The starting design was an 82-residue helical minibinder against a chemotaxis signal transduction protein from Ekhidna. All structures and changes in binding described here came from computation, not experiment.

Target sequence: MALGKNLKKQQLIASEKKKSPKKKVEKKKLIKKSSVKKKATEPGKAQIIGNFITEKEQKRKQELRKKFREEIESLSNQIVQFVVFNVGNEEYAVEIAKVSEVVSTPKLSEAPNSPAHVKGIASIRGKTFLAMDLRRKFVNKSEELCEYFLAVKAKDSPIGFLLNSLPVTLKTSGDNITSDVSMIDNTTGTSSYIKGLIQLDDRIIFYLDIDELVRSDHTVVVPDEFLK

Starting binder sequence: NDSDSDEELEFLRKILEKALKKLDEIEDNLNPEEKKQLKALKEFVEKVKEMEKNGEMPDELKKMILKLIFTAIVYFIQQVQQ

Modelled complex:
């Protein structure tokens, strides 16, 4: 589907930086003594551990797809309500029950050195939200100001999606939702948090799983030096 | 909110404390731009502590934010040491 191709372009455009061909610059010494770069893992062991983690993650993703299929099947013959919003040229949806409110974007406390799509934290009437800009995650572009803040619940976590257009509600039959996301280009893994597709006559809307979207961004790898 | 959640939160606090100590150890060796970034990281940590004390943050959000901060600090340390 044409919609899945835009997800494929989330990778940062590192190659877009035209580096002037500065030959090796002898001046990179100002950084103090490089400490010995200890690889935390031995090459052979790292490969074995990586394969096991990869297999475990694949099994988890398969179980997740089964869960999504069962959830979508349970919506058969029911009217379901969504909040639909644009990210780039694509439409995305979350269950209306997951939406707390839509407000003007509050003042953000920026999170330094965070992934580009994690903008920081905000307080709305004393409640703290983690602010995310899905344009930076899905489209890799977000120089424009986002006027709207879609407050959602990821399990018990208040999350805000930064949007530059007002979300709208959609009421549709659960029969219009498929859990088959095989048409989405998954080279970047972005389909892992697409629970399904809402299929209307002339629209395909990406049904997001907020919990998996948030979980996939916050997997932490702890270097050994911090485990003692 | 089970006991497993409390254990994860305590673990995250411990590794964050260690990461902050590492930042203190390398601070004197940073150039001015890097010191500015370190100051921003520390100010963000203090903002999070302030919001946490005010009761504005459920435990699952705390865990997400602590993971975010820890990852940001580790990334910063790795960049400085390259």
């Amino acid at each position: 589907m044409a919609l899945g191709k835009n997800l494929k372009k989330q990778q940062l455009i590192a190659s877009e930086k035209k580096k002037s061909p500065k030959k090796k610059v002898e001046k990179k010494k100002l950084i103090k003594k490089s400490s010995v770069k200890k690889k935390a893992t031995e090459p052979g062991k790292a490969q074995i551990i990586g394969n096991f983690i990869t297999e475990k993650e694949q099994k988890r993703k398969q179980e997740l797809r089964k869960k999504f299929r069962e959830e979508i099947e349970s919506l058969s013959n029911q009217i379901v309500q969504f909040v639909v919003f644009n990210v780039g040229n694509e439409e995305y949806a979350v269950e209306i029950a997951k939406v707390s409110e839509v407000v003007s974007t509050p003042k953000l406390s920026e999170a330094p050195n965070s992934p580009a799509h994690v903008k920081g934290i905000a307080s709305i009437r004393g409640k703290t939200f983690l602010a995310m800009d899905l344009r930076r995650k899905f489209v890799n572009k977000s120089e424009e100001l986002c006027e709207y803040f879609l407050a959602v619940k990821a399990k018990d976590s208040p999350i805000g999606f930064l949007l530059n257009s007002l979300p709208v509600t959609l009421k549709t039959s659960g029969d219009n939702i498929t859990s088959d996301v095989s048409m989405i280009d998954n080279t970047t893994g972005t389909s892992s948090y697409i629970k399904g597709l809402i299929q209307l006559d002339d629209r395909i809307i990406f049904y997001l799983d907020i919990d998996e979207l948030v979980r996939s961004d916050h997997t932490v790898v702890v270097p050994d030096e911090f485990l003692k | 909110n089970d006991s497993d959640s409390d254990e994860e939160l305590e673990f995250l606090r411990k590794i964050l404390e260690k990461a902050l100590k590492k930042l203190d150890e390398i601070e004197d060796n940073l150039n001015p731009e890097e010191k500015k970034q370190l100051k921003a990281l520390k100010e963000f940590v203090e903002k999070v502590k302030e919001m946490e004390k005010n009761g504005e943050m459920p435990d699952e959000l705390k865990k997400m934010i602590l993971k975010l901060i820890f990852t940001a600090i580790v990334y910063f340390i790795q960049q400085v040491q390259q």

The binder laid three helices against the target. In helix 1, F11, I15, K18 and A19 met the target's tail, around V222 and F226. In helix 2, A40, L41 and F44 covered target P112, while M51 rested on the strands carrying I121 and T128. Loop residue E56 made a backbone hydrogen bond with target T128, and helix 3 ran from target P158 past H218 to the tail. Below, residues numbered above 82 are the target's, and the rest are the binder's unless stated.

## Design 1: T71N

T71N, in helix 3, was favored by the calculation and became the running best. Threonine had only grazed target V220, whereas asparagine hydrogen-bonded to the backbone of T219. The pose shifted, and V74 lost contact with F226. The new bond may have helped, as may removing a beta-branched residue from a helix.

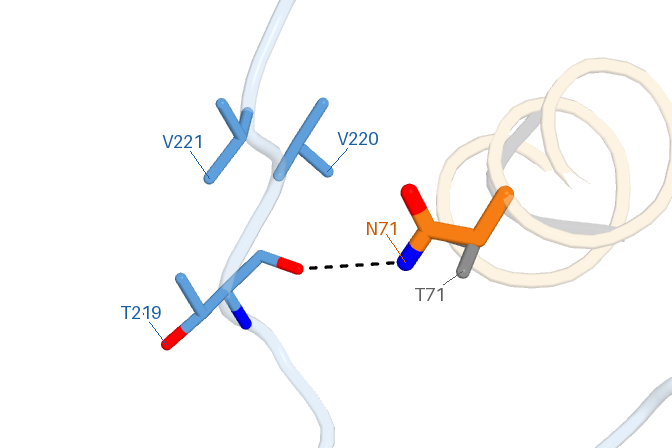
T71N near target T219, V220 and V221, with the old side chain in gray, the new one in orange and target residues in blue. Throughout, dashed lines are the polar contacts of just the one model drawn; the text follows the consensus of the predictions, so the two can differ.

## Design 2: F44E and E56L

The calculation strongly disfavored F44E with E56L. F44 had covered target S109 through P112 and I121, while E56 had touched K127 and made backbone hydrogen bonds with G126 and T128. The mutant could not be placed with confidence. Putting a charge where an aromatic ring had covered so much surface was a plausible cause, but E56L may have contributed.

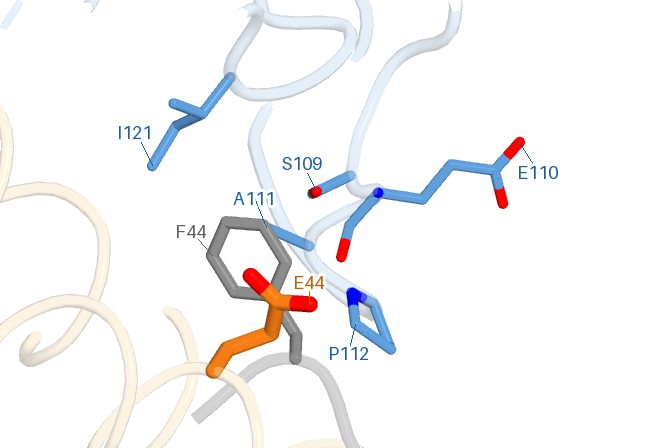
F44E beside target S109, E110, A111, P112 and I121.

## Design 3: L61H

L61H alone was strongly disfavored. Leucine, in helix 3, had nestled against target T128 and P158, and with histidine no reliable pose emerged. The site probably needed a nonpolar side chain and could not accommodate a rigid, polar ring.

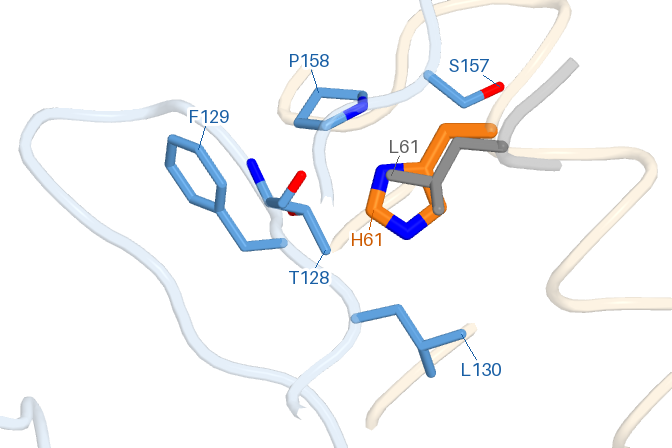
L61H among target T128, F129, L130, S157 and P158.

## Design 4: F76W and I77V

Together, F76W and I77V were disfavored. Tryptophan merely brushed target N113, as phenylalanine had, and valine gave up isoleucine's faint contact with F226. The binder moved: V74 regained F226, but I15 left V222 and M51 left S123 and T128. Both mutations lay at the margin of the interface, so they may have acted through the packing of the binder's own helices.

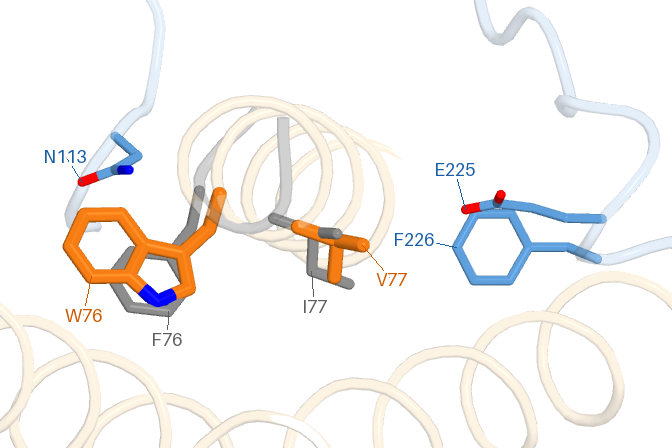
F76W and I77V with target N113, E225 and F226.

## Design 5: K18R and M57I

Combining K18R with M57I was strongly disfavored by the calculation. Arginine kept lysine's contact with target F226, reached K228 and hydrogen-bonded to the backbone of F226 and L227. Isoleucine hardly reached T128, where methionine had packed. In the shifted pose L61 gained F129, but M51 lost A122 and S123, and E56 lost its bond to G126. Extra bonds to the tail apparently did not compensate for looser contact around the strands.

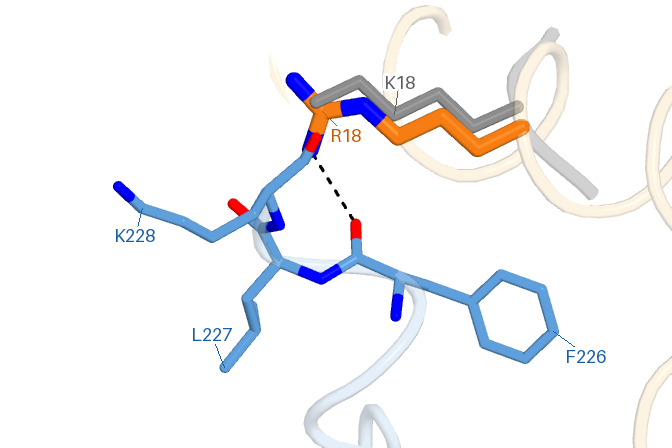
K18R beside target F226, L227 and K228.

## Design 6: K47H and E56M

K47H with E56M was also heavily disfavored. Histidine hydrogen-bonded to target S109, which lysine had scarcely touched, and packed against I121. Methionine kept the backbone bond to T128 but only rested against G126, losing that bond and the K127 contact. M51 also lost A122, and L68 lost L130. Glutamate may have suited the positive charge of K127, which would fit both nonpolar replacements of E56, although neither was tested alone.

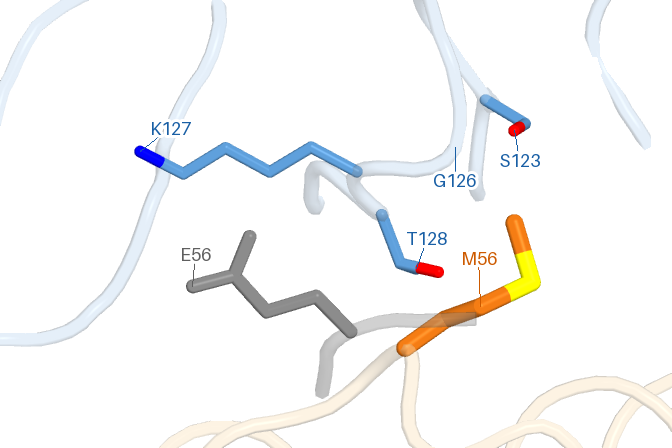
E56M beside target S123, G126, K127 and T128.

## Design 7: L41M

The calculation was indifferent to L41M, and it was not kept. Methionine lay against target P112 just as leucine had, so one nonpolar side chain seemed to serve as well as the other.

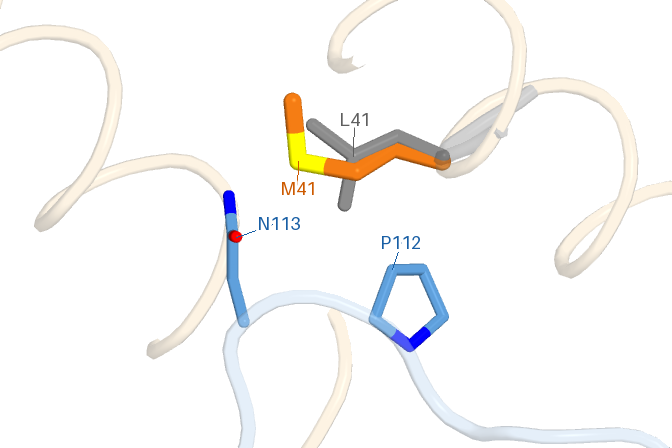
L41M near target P112 and N113.

## Design 8: L68E and F76N

The pairing of L68E and F76N was sharply disfavored. Leucine had contacted target V118 and L130; glutamate kept V118, lost L130 and hydrogen-bonded to H218. Asparagine at 76 stayed at the fringe of N113. As the pose changed, M64 gained L130, but E56 lost G126 and K127, and A72 lost N113. Burying a carboxylate in a hydrophobic patch probably cost more than one hydrogen bond returned, though losing the F76 ring could also have mattered.

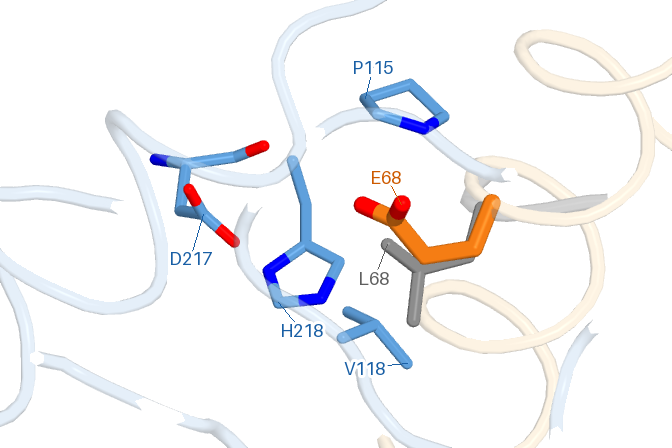
L68E near target P115, V118, D217 and H218, with the old binder laid onto the new pose.

## Design 9: L41H and M64L

L41H with M64L was favored, and both were carried into the running best. Histidine preserved the packing on target P112 and added contact and a hydrogen bond with N113. Leucine at 64 held V214 and H218 but gave up methionine's contact with S157. The pose adjusted, returning V74 to F226. Histidine's ability to pack and hydrogen-bond at once seemed suited to this proline-asparagine stretch, but its share of the gain could not be separated from that of M64L.

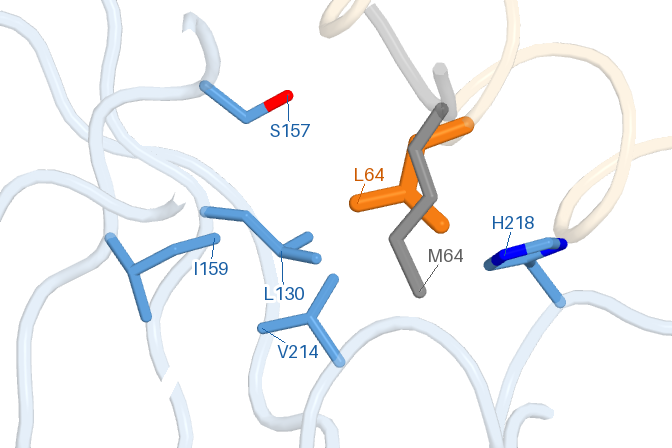
M64L among target L130, S157, I159, V214 and H218.

## Design 10: N71G and Q82R

N71G and Q82R together were neither favored nor disfavored, and the running best stood. Glycine lost the hydrogen bond to target T219, and arginine at the binder's end lost a glancing contact with target V36. The bond from N71 therefore looked dispensable here, leaving open whether design 1 had gained mainly by removing threonine.

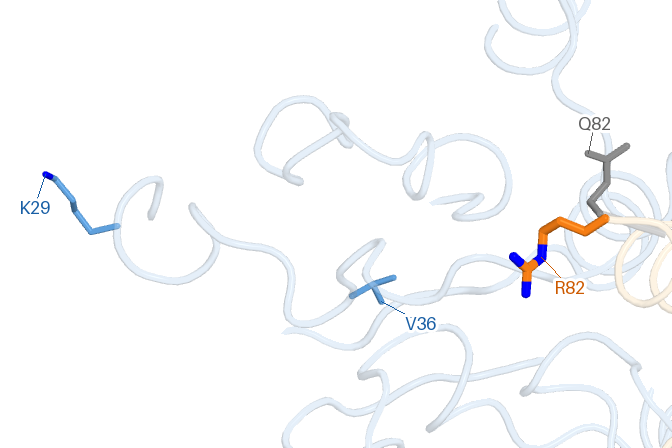
Q82R with target K29 and V36.

## Design 11: M51N and K67S

The calculation favored M51N with K67S, and this design became the running best. Methionine had spread across target I121, A122, S123 and T128, whereas asparagine made a hydrogen bond to T128. Serine kept lysine's contact with H218 but not V220. Elsewhere, Q37 bonded to N113, L68 reached P115, L64 traded V214 for D217, and I65 slipped off I121. The smaller side chains may have let the helices settle differently, though neither mutation could be credited alone.

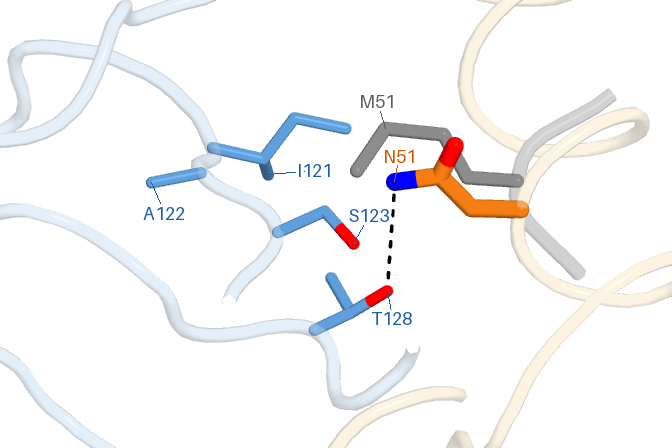
M51N beside target I121, A122, S123 and T128.

## Design 12: I65L

I65L was about neutral in the calculation and was not retained. Isoleucine had only skimmed target I121 and T128. Leucine packed on I121, but F44 lost S109, so the two changes may have offset each other.

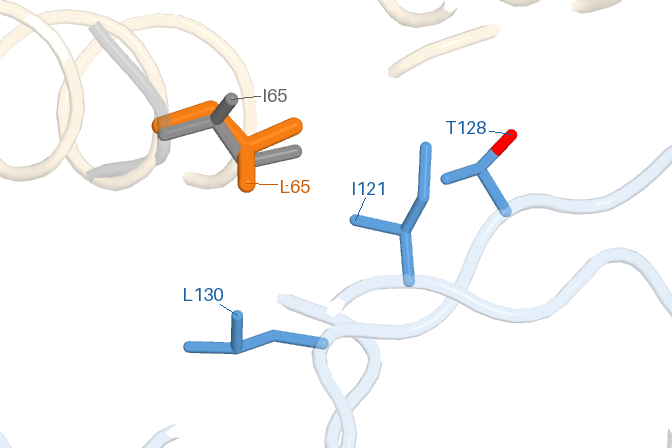
I65L near target I121, T128 and L130.

## Design 13: A40V and H41N

A40V with H41N was disfavored. Both positions still touched target P112, but asparagine lacked histidine's packing and hydrogen bond with N113. Q37, A72 and Y75 also lost N113, while F44 gained G120, N51 gained I121 and A72 gained S114. Losing the cluster around N113 probably explained the decline, whether the shorter residue at 41 or the bulkier one at 40 caused it.

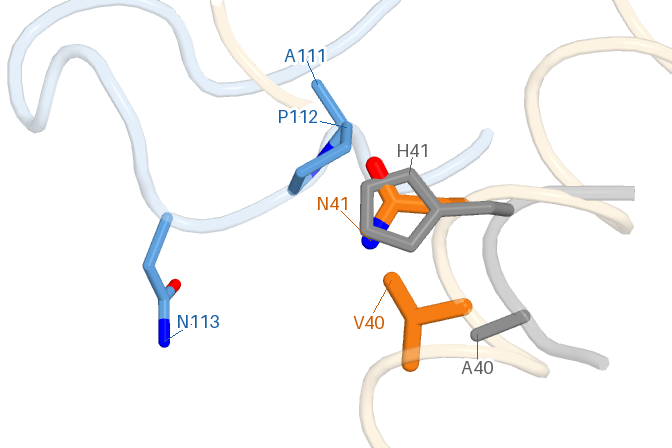
H41N and A40V beside target A111, P112 and N113.

## Design 14: E34Q

With E34Q the calculation showed no preference, and the running best stayed. Neither side chain made lasting contact with the target, consistent with the charge at this helix 2 position mattering little.

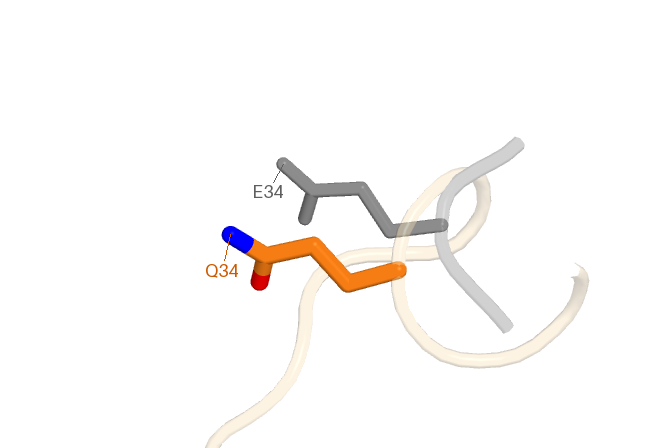
E34Q, with no target residue close enough to be drawn.

## Design 15: M57I and L68I

M57I with L68I left predicted binding about unchanged, and neither was kept. I57 packed on target T128 as methionine had. I68 retained V118, L130 and D217 but lost P115, so a similar hydrophobic residue appeared sufficient. The tolerance of M57I cast suspicion on K18R in design 5, although the surrounding binder had changed since then.

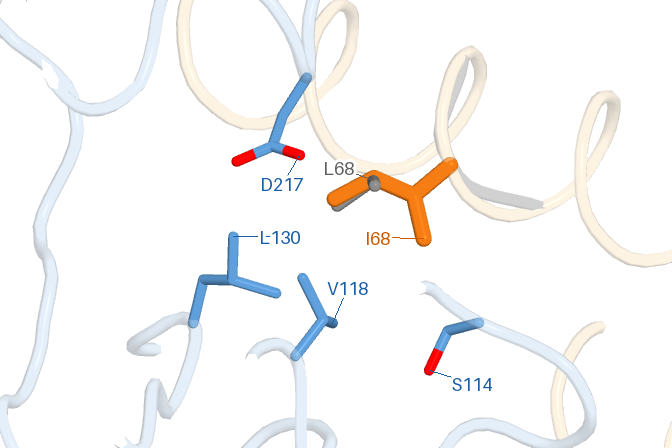
L68I near target S114, V118, L130 and D217, with the old binder laid onto the new pose.

## Design 16: Q37N

Q37N was neither favored nor disfavored and was set aside. The shorter amide still hydrogen-bonded to target N113, suggesting that either length could reach.

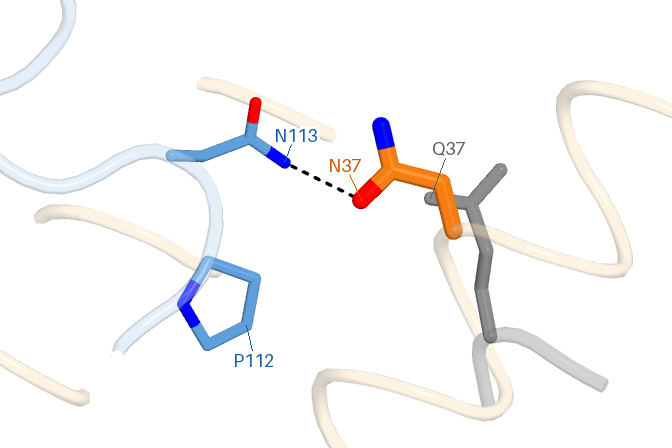
Q37N beside target P112 and N113.

## Design 17: E50S and L68I

The calculation put E50S with L68I level with the running best, which was retained. Neither glutamate nor serine at 50 engaged the target steadily. Isoleucine at 68 again kept target V118, L130 and D217 while losing P115, and I65 regained I121.

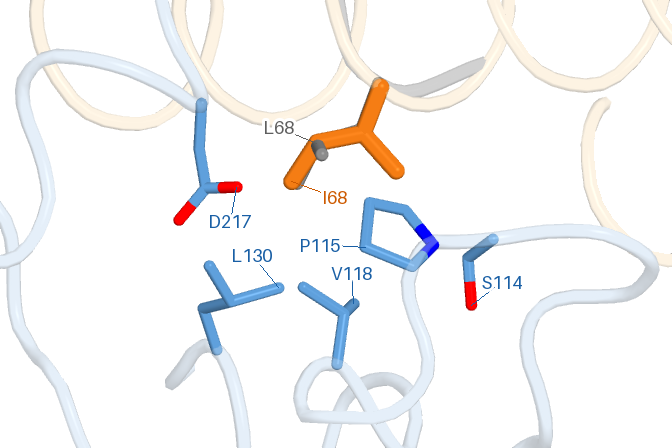
L68I among target S114, P115, V118, L130 and D217.

## The final design

Design 11 was the best overall, carrying L41H, M51N, M64L, K67S and T71N. The calculation favored it strongly over the start, and its interface was predicted with confidence.

Final binder sequence: NDSDSDEELEFLRKILEKALKKLDEIEDNLNPEEKKQLKAHKEFVEKVKENEKNGEMPDELKKLILSLIFNAIVYFIQQVQQ

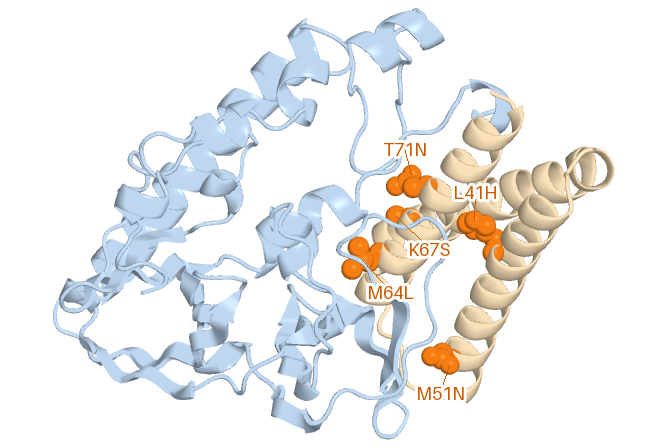
The final complex, with the target in pale blue, the binder in pale orange and side chains that differ from the start as orange spheres.

## What the target wants

The predictions favored a hydrophobic center: F44 over target P112 and I121, L61 against T128 and P158, leucine at 64 by L130 and H218, and leucine or isoleucine at 68 against V118 and L130. F11, I15, F70 and V74 supplied nonpolar contacts with the target's tail at V222, P223 and F226, although they were never varied.

Around that center, the favored designs used polar side chains: histidine at 41 and an amide at 37 for target N113, asparagine at 51 for T128, and a small serine at 67 beside H218. Asparagine was preferred to threonine at 71, though its bond to T219 did not appear essential. They also kept E56, with its backbone bonded to G126 and T128.

The clearest substitution to avoid was histidine at 61, the only disfavored mutation tested alone. Paired mutations also argued against acidic residues at 44 or 68, nonpolar residues at 56, replacing F76, and combining A40V with H41N or K18R with M57I. Added hydrogen bonds did not by themselves improve predicted binding: the calculation disfavored designs that gained them while loosening contacts along target I121 to L130.